Researcher: The target is a bacterial SpoU-type tRNA/rRNA methyltransferase domain-containing protein.

Target sequence: MESAVILHNIRSVHNVGSIFRTADGAGVSKIILTGYSPSPIDHLGQPRKDFAKVSLGAENMVPWTQLKTIGAAIKQLKKEGFTIVAIELDKKSVNLFKYKPKKGEKLALILGNEVEGVSKPTLKQCDVIAQIPMRGKKESLNVSVAAGVAMFTLLK

Starting binder: DEEERLRRFVEFMLDEMRPRRRARGGDDDEARRRDRRDFEAIERLFKNFKDSDEARRLFREFQ

This is the structural model for those sequences.
Amino acid sequence: MESAVILHNIRSVHNVGSIFRTADGAGVSKIILTGYSPSPIDHLGQPRKDFAKVSLGAENMVPWTQLKTIGAAIKQLKKEGFTIVAIELDKKSVNLFKYKPKKGEKLALILGNEVEGVSKPTLKQCDVIAQIPMRGKKESLNVSVAAGVAMFTLLK
Amino acid sequence: DEEERLRRFVEFMLDEMRPRRRARGGDDDEARRRDRRDFEAIERLFKNFKDSDEARRLFREFQ
């Protein structure tokens, strides 16, 4: 099953690099970096050592691209037949552990900013909003943890 | 195989959480609550796929 992960406006190189390692382990087909999410390369196209230190080379194993806006990424992936799944707490969210994608369904997961999450306008463009249910309140899961839980739950 | 990849993911995430928990000099209760929620999410994922004895072994070091 082909899968994608959109990393939108993630601030931390450590979080993005960690997610690359996890995506490699989970067999994610590609990563799309949007907004100001750090990339594996600098503005001159050279490898970032601080990124590689965390990712341990996963950026060479998982295809990735960069787009300015998350709207462009969502539009492109929908044209390619992906179901867009935001990992976020919302009134319309479903329980991640009970969400059952159809056999052969291509999923694109969105992970957002460490503090602000995924904006309401972006959530309105998604096909599914899935939350990781917690005892008490879900708020403030580390984004790399949320990404890994979502990948291993949904991208079997 | 899928089970081995999941085990490696769990080990990786638990190792990543360890420095965050120890680096807090004068840490507040909010930071501890965030770490506990992260741990709970990982534990719940693992329990969906593995024997609880193995889960207890992997998580013992972090509790």
């Amino acid at each position: 099953m082909e899968s994608a992960v959109i990393l939108h406006n993630i601030r931390s190189v450590h979080n993005v690099g960690s997610i690359f390692r996890t995506a490699d382990g989970a067999g994610v087909s590609k990563i799309i970096l949007t907004g100001y999410s750090p990339s594996p390369i600098d503005h001159l196209g050279q490898p970032r050592k601080d990124f590689a230190k965390v990712s341990l080379g996963a950026e060479n194993m998982v295809p990735w691209t960069q787009l300015k806006t998350i709207g462009a990424a969502i539009k492109q992936l929908k044209k390619e037949g992906f179901t867009i799944v935001a990992i976020e707490l919302d009134k319309k969210s479903v329980n991640l552990f009970k969400y059952k994608p159809k056999k052969g369904e291509k999923l694109a997961l969105i992970l957002g900013n460490e503090v602000e999450g995924v904006s309401k306008p972006t959530l309105k463009q998604c096909d599914v909003i899935a939350q990781i249910p917690m005892r008490g309140k879900k708020e403030s899961l580390n984004v790399s943890v949320a990404a890994g839980v979502a990948m291993f739950t949904l991208l079997k | 195989d899928e089970e081995e990849r999941l085990r490696r993911f769990v080990e990786f995430m638990l190792d990543e959480m360890r420095p965050r928990r120890r680096a807090r000099g004068g840490d507040d209760d909010e930071a501890r609550r965030r770490d506990r929620r992260d741990f709970e999410a990982i534990e719940r994922l693992f329990k969906n796929f593995k024997d609880s004895d193995e889960a207890r072994r992997l998580f013992r070091e972090f509790q």

Modeller: All structures and binding outcomes here are computed predictions, not measurements.

Researcher: What does F9W do in the binder's first helix?

Modeller: It ranks higher and becomes the reference. The start has no reliable placement, whereas W9 hydrogen-bonds to target T22 and lies against T22, G148, V149 and F152. Tryptophan offers a broader surface and a ring NH, which probably suits this largely nonpolar patch with its threonine hydroxyl.

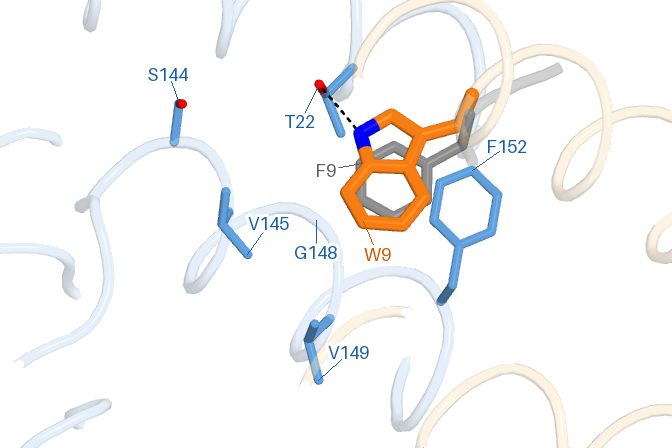
F9W near target T22, G148, V149 and F152, with the old side chain gray, the new one orange and target residues blue. Each close-up shows one of several predicted models, with close polar atoms joined by dashes; some don't hold up in repeat predictions, and the text doesn't count them.

Researcher: Next is E2M, with R34N and R37V in the second helix?

Modeller: Far lower, with no dependable docking. E2 rested on target K156 and R34 grazed E139, while R37 lay along M134, G136 and E139, hydrogen-bonding to that loop's backbone. Valine cannot make those side-chain bonds, a plausible cause, though no substitution is isolated.

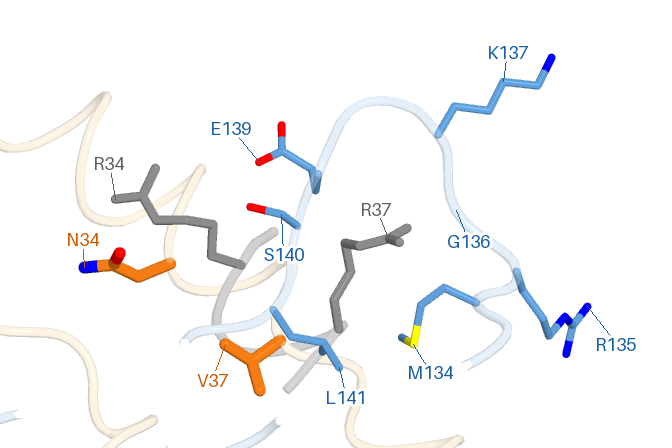
R37V and R34N overlaid on the reference pose, near target M134, G136 and E139.

Researcher: And L45F, in the second helix?

Modeller: The design ranks lower and its placement becomes uncertain. L45 fitted against target V149, F152 and T153. Phenylalanine is also hydrophobic, so the rigid ring's size or shape is the likely problem.

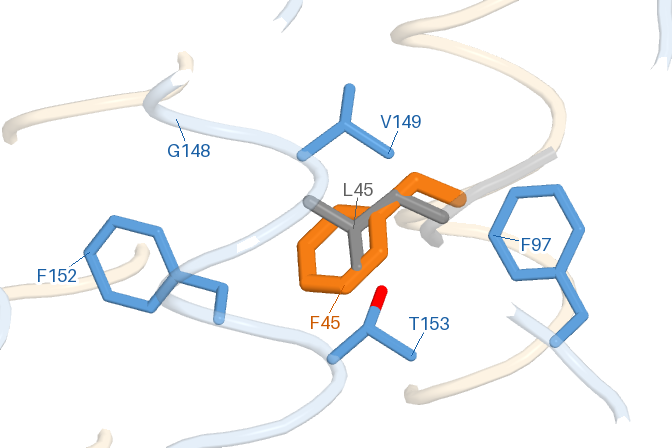
L45F overlaid on the reference pose, near target V149, F152 and T153.

Researcher: What about W9Y, E40W and A41F together?

Modeller: They rank far lower, leaving no trustworthy complex. Besides replacing W9, they remove E40, which bonded to the backbone of target R135, and A41, which nestled against M134 and L141. A ring may not fit where alanine sat, but any of these could be responsible.

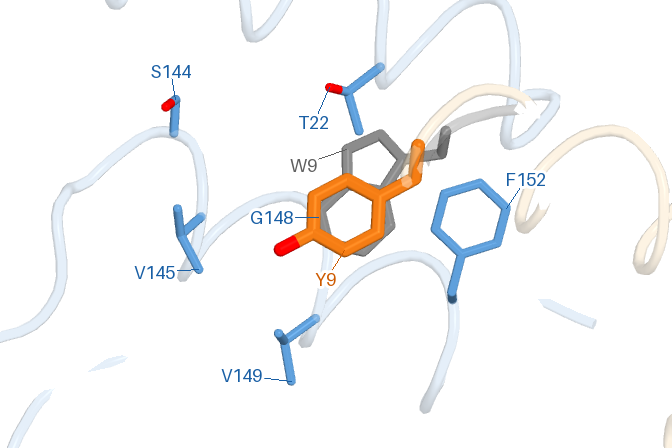
W9Y overlaid on the reference pose, near target T22, G148 and F152.

Researcher: How do F12H, R33M and N48S fare?

Modeller: About level, so the reference stays. F12 covered target S18 and R21; H12 keeps only R21 but hydrogen-bonds to it, perhaps an even trade. The faint contacts of R33 with target E139 and N48 with F97 disappear.

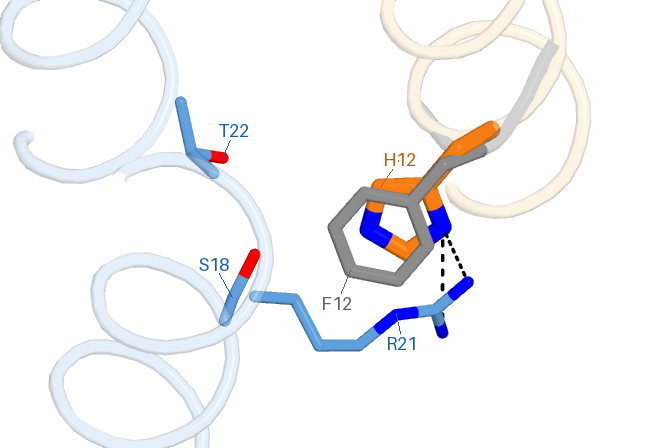
F12H near target S18, R21 and T22.

Researcher: And N48H alone, at the end of the second helix?

Modeller: The ranking hardly moves, and it is not kept. Histidine rests on target F97, which asparagine only brushed, but the added contact brings no evident benefit.

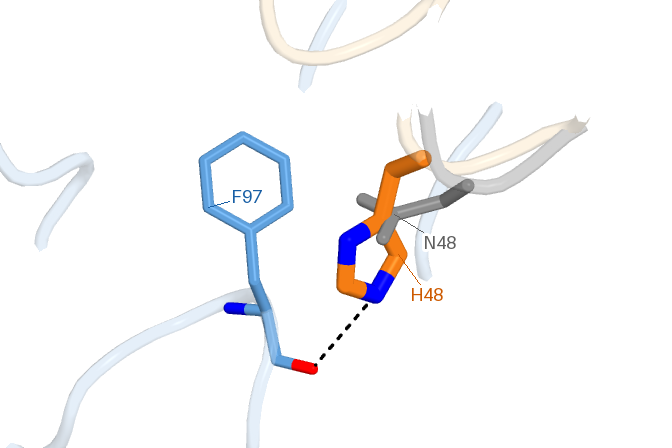
N48H beside target F97.

Researcher: What happens with E40Y and L45S?

Modeller: The pair ranks far lower, without a credible pose. Tyrosine replaces the glutamate that met target M134 and R135, and serine puts a small polar group where leucine covered V149 and F152. Either could be costly.

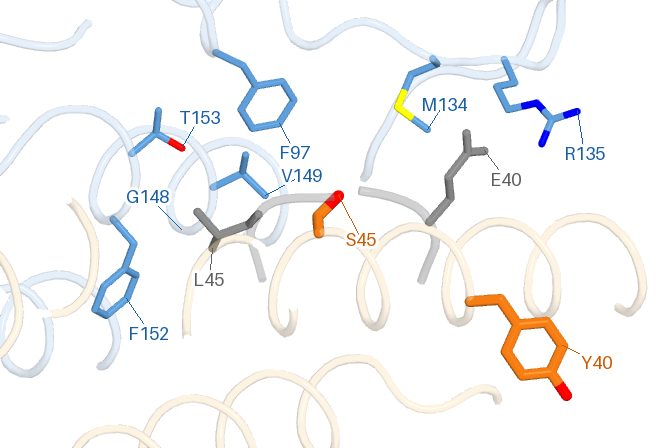
L45S and E40Y overlaid on the reference pose, near target M134, R135, V149 and F152.

Researcher: What of R37G with A41S?

Modeller: This step also ranks far lower and fails to dock convincingly. Glycine gives up arginine's bonds to the backbone of target G136 and E139, and may loosen the helix. Serine brings a hydroxyl toward nonpolar M134 and L141. Their effects cannot be separated.

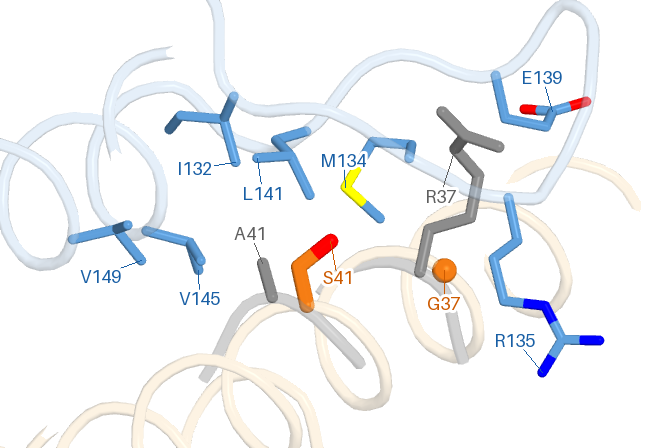
A41S and R37G overlaid on the reference pose, near target M134, E139 and L141.

Researcher: And R34Q with N48G?

Modeller: These rank higher, and both enter the reference. Where R34 skimmed target E139, Q34 hydrogen-bonds to the backbone of S140, as R37 now does too. G48 has no lasting contact, E40 loses its hold on target M134 and R135, and L45 leaves F152. The new bonds may outweigh those losses, though neither substitution can be credited alone.

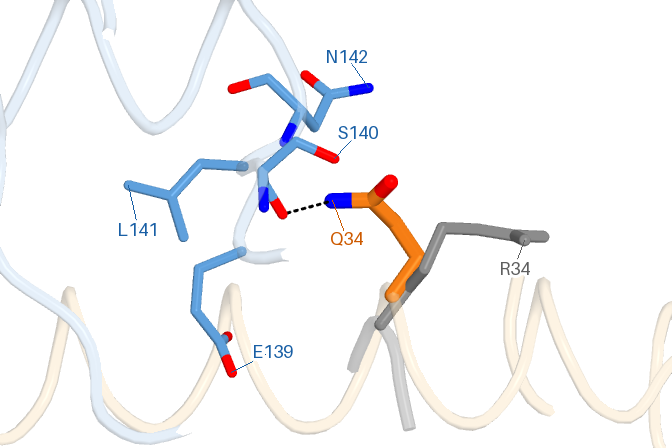
R34Q near target E139, S140 and N142.

Researcher: What follows from E3F and Q34R?

Modeller: A far lower rank and an unresolved placement. E3, in the first helix, had no regular target contact, while Q34 held the backbone of target S140. Losing that bond may matter, but an earlier reference docked with R34, so an exposed phenylalanine or the neighbouring changes could contribute.

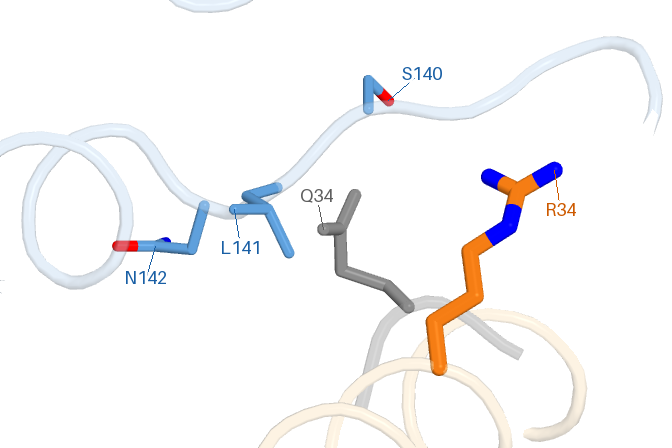
Q34R overlaid on the reference pose, near target S140, L141 and N142.

Researcher: How about W9E and A41M?

Modeller: They rank far lower, with no reliable docking. Glutamate puts a charge where the indole covered target T22, G148 and F152, and methionine may crowd M134 and L141. Both are plausible causes.

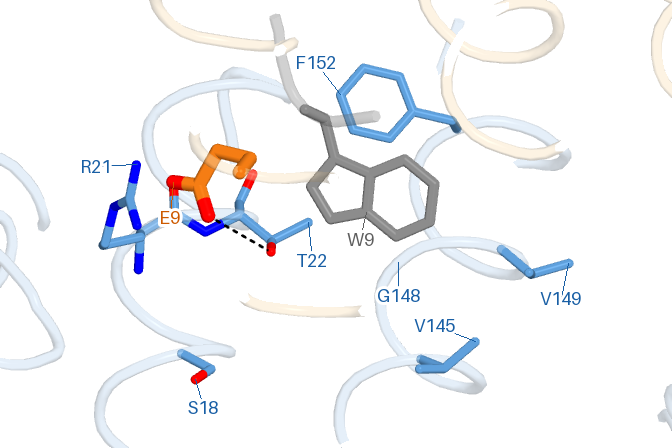
W9E near target T22, G148 and F152.

Researcher: And W9I by itself?

Modeller: It too ranks far lower, and the pose is lost. Isoleucine is hydrophobic but lacks the broad ring and the donor for target T22. Since phenylalanine also gave no dependable complex, this site seems to need more than a greasy side chain.

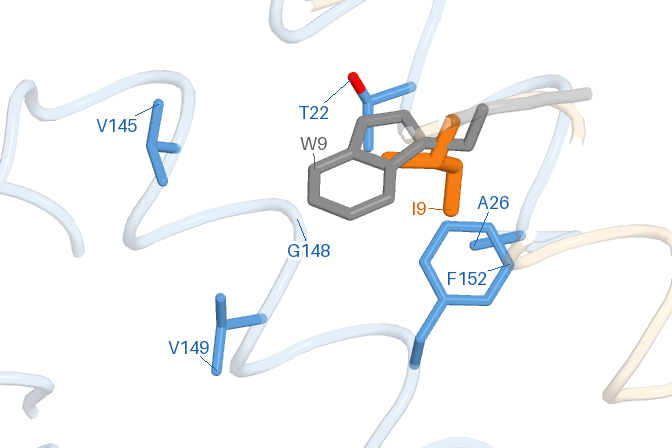
W9I overlaid on the reference pose, near target T22, G148 and F152.

Researcher: What does D38R do in the second helix?

Modeller: The design drops far lower, with no settled placement. D38 accepted a hydrogen bond from the backbone of target N142 and touched V145. Arginine is much longer and donates hydrogen bonds, so it probably cannot fill that role.

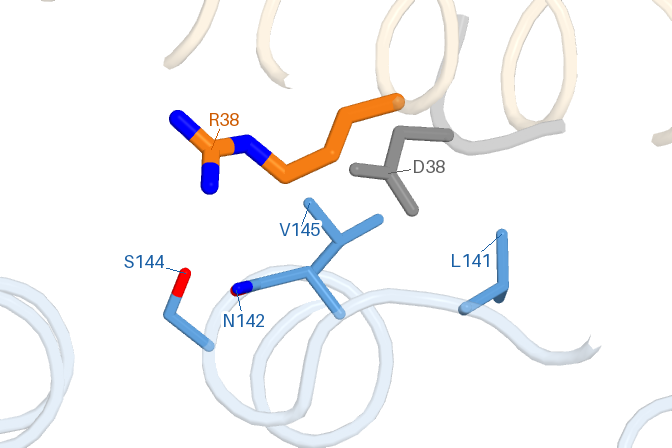
D38R near target L141, N142 and V145.

Researcher: Next, E16I and R20E in the first helix, with L45A?

Modeller: Far lower, again without a trustworthy complex. E16 hydrogen-bonded to target S18, R20 lightly touched N142, and L45 leaned on V149. The step removes a polar bond, reverses a charge and shrinks a hydrophobic side chain, so the cause is ambiguous.

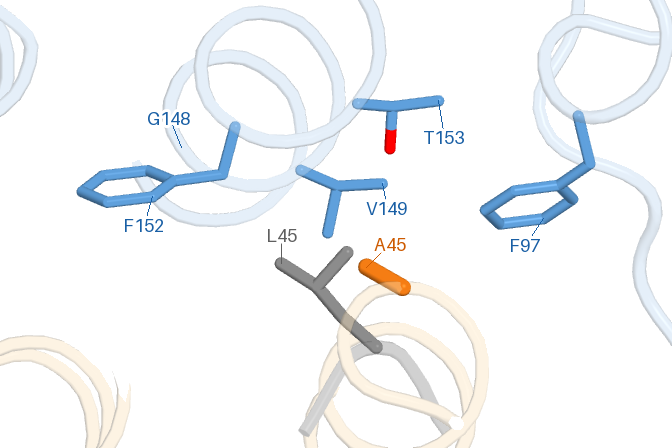
L45A near target V149, F152 and T153.

Researcher: What about E2M, R44Q and F49Y?

Modeller: Together they rank higher and form the new reference. M2 keeps E2's contact with target K156 and adds F152. Q44, like R44, rests on target F97 and bonds to the backbone of P133. In the loop after the second helix, F49 made no steady contact, but Y49 meets target F152 and K156 and bonds to the F152 backbone, presumably through its hydroxyl. Binder R5 also reaches F152, and E40 regains M134 and R135. Enclosing F152 may explain the gain, but no substitution is isolated.

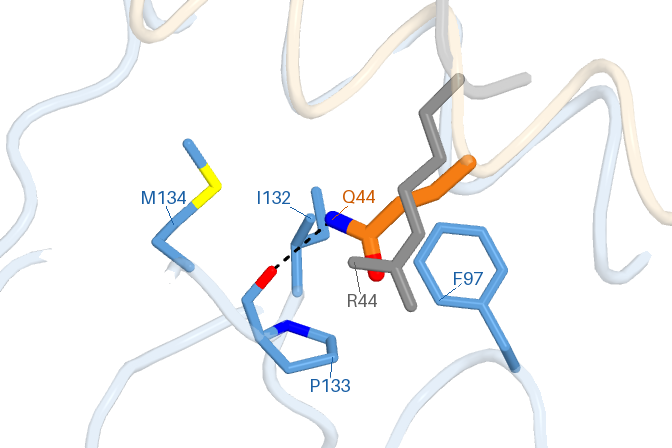
R44Q near target F97, P133 and M134.

Researcher: And A23R with L45A?

Modeller: That ranks far lower. Binder loop position 23 stays clear of the target with either residue, while A45 keeps target V149 but loses F152 and T153. W9 gains V149, yet E16 loses its bond to S18, and E40 lets go of M134 and R135. The shortened side chain at 45 is the likelier cause.

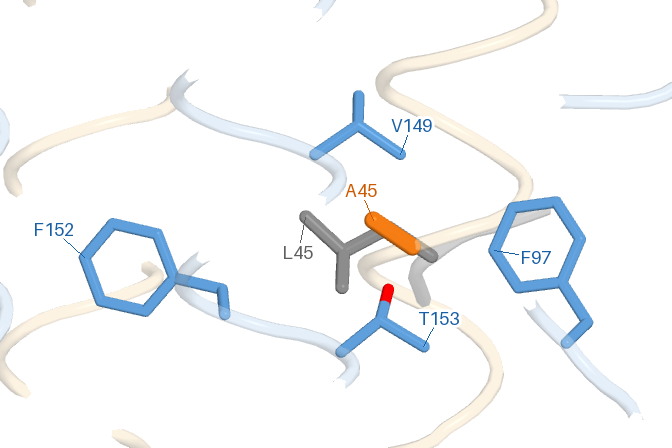
L45A near target F97, V149, F152 and T153.

Researcher: What does F59I do in the third helix?

Modeller: It ranks higher and is carried forward. Neither residue has a steady target contact, and binder R37 loses its contact with target M134. The contacts do not explain the gain.

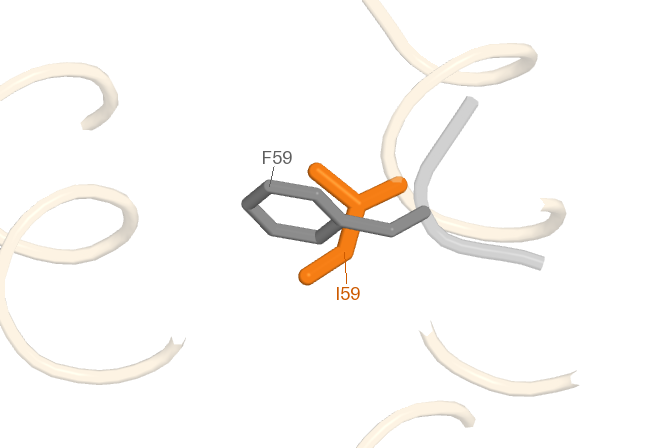
F59I, with no target residue close enough to be drawn.

Researcher: And K50P in the loop, with E54P in the third helix?

Modeller: The pair ranks lower. Neither position engages the target before or after, but binder G48 loses a backbone bond to target K156, Y49 loses its bond to F152, and R5 slips off F152. Prolines restrict the backbone and may displace the neighbouring loop.

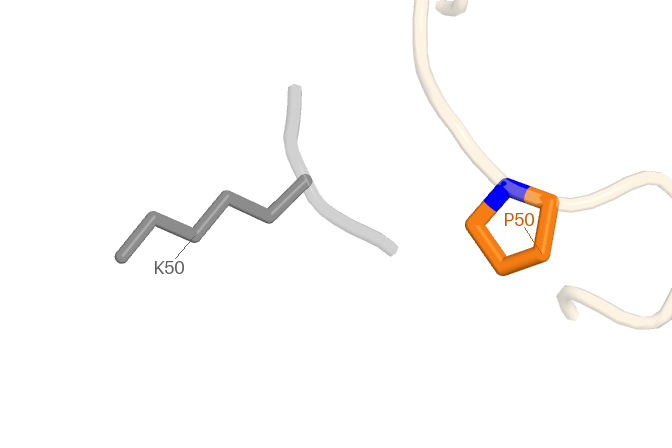
K50P, with the old binder overlaid on the new pose and no target residue close enough to be drawn.

Researcher: What about E16I alone?

Modeller: It ranks about the same, so E16 stays. Isoleucine keeps the contact with target H14 and loses the bond to S18, while binder F12 gains target L56 and binder M13 gains S144 and V145. That packing may compensate, and it suggests R20E or L45A drove the earlier combined drop.

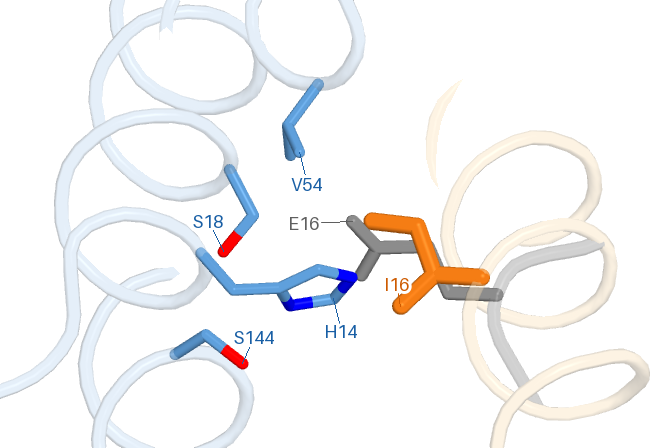
E16I near target H14, S18, V54 and S144.

Researcher: Which design comes out best overall?

Modeller: The reference carrying E2M, F9W, R34Q, R44Q, N48G, F49Y and F59I. It ranks far higher than the start and has a confidently predicted interface.

Final binder: DMEERLRRWVEFMLDEMRPRRRARGGDDDEARRQDRRDFEAIEQLFKGYKDSDEARRLIREFQ

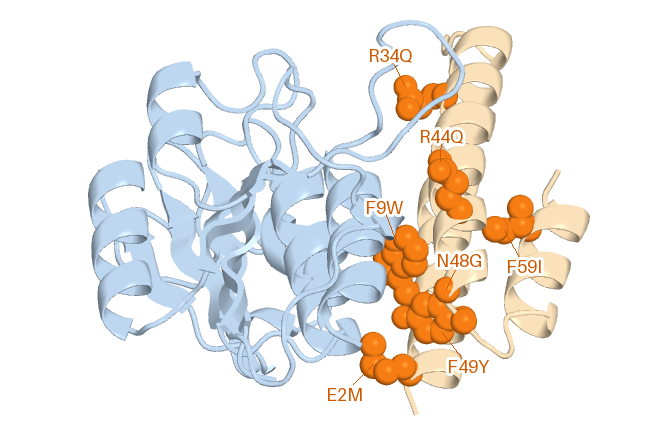
The final complex, with the target pale blue, the binder pale orange and side chains that differ from the start as orange spheres.

Researcher: What does this target want from a binder?

Modeller: The predictions favor hydrophobic coverage around target F152, flanked by backbone hydrogen bonds. The clearest preference is tryptophan at binder position 9, bonding to target T22. Leucine suits position 45, against target V149, F152 and T153, with binder M2, R5, L6 and Y49 also surrounding F152.

Along the target loop from P133 to N142, they favor a short acceptor at binder position 38, as in D38. Polar Q34, R37, E40 and Q44 also bond to that backbone, and small A41 fits against target L141, though the evidence for these comes from combined substitutions. Binder positions 12, 16 and 48 look more tolerant.

The things to avoid are smaller side chains at 9, arginine at 38, phenylalanine at 45 and, less certainly, shrinking 45, enlarging 41, stripping R37's side chain or placing prolines just beyond Y49.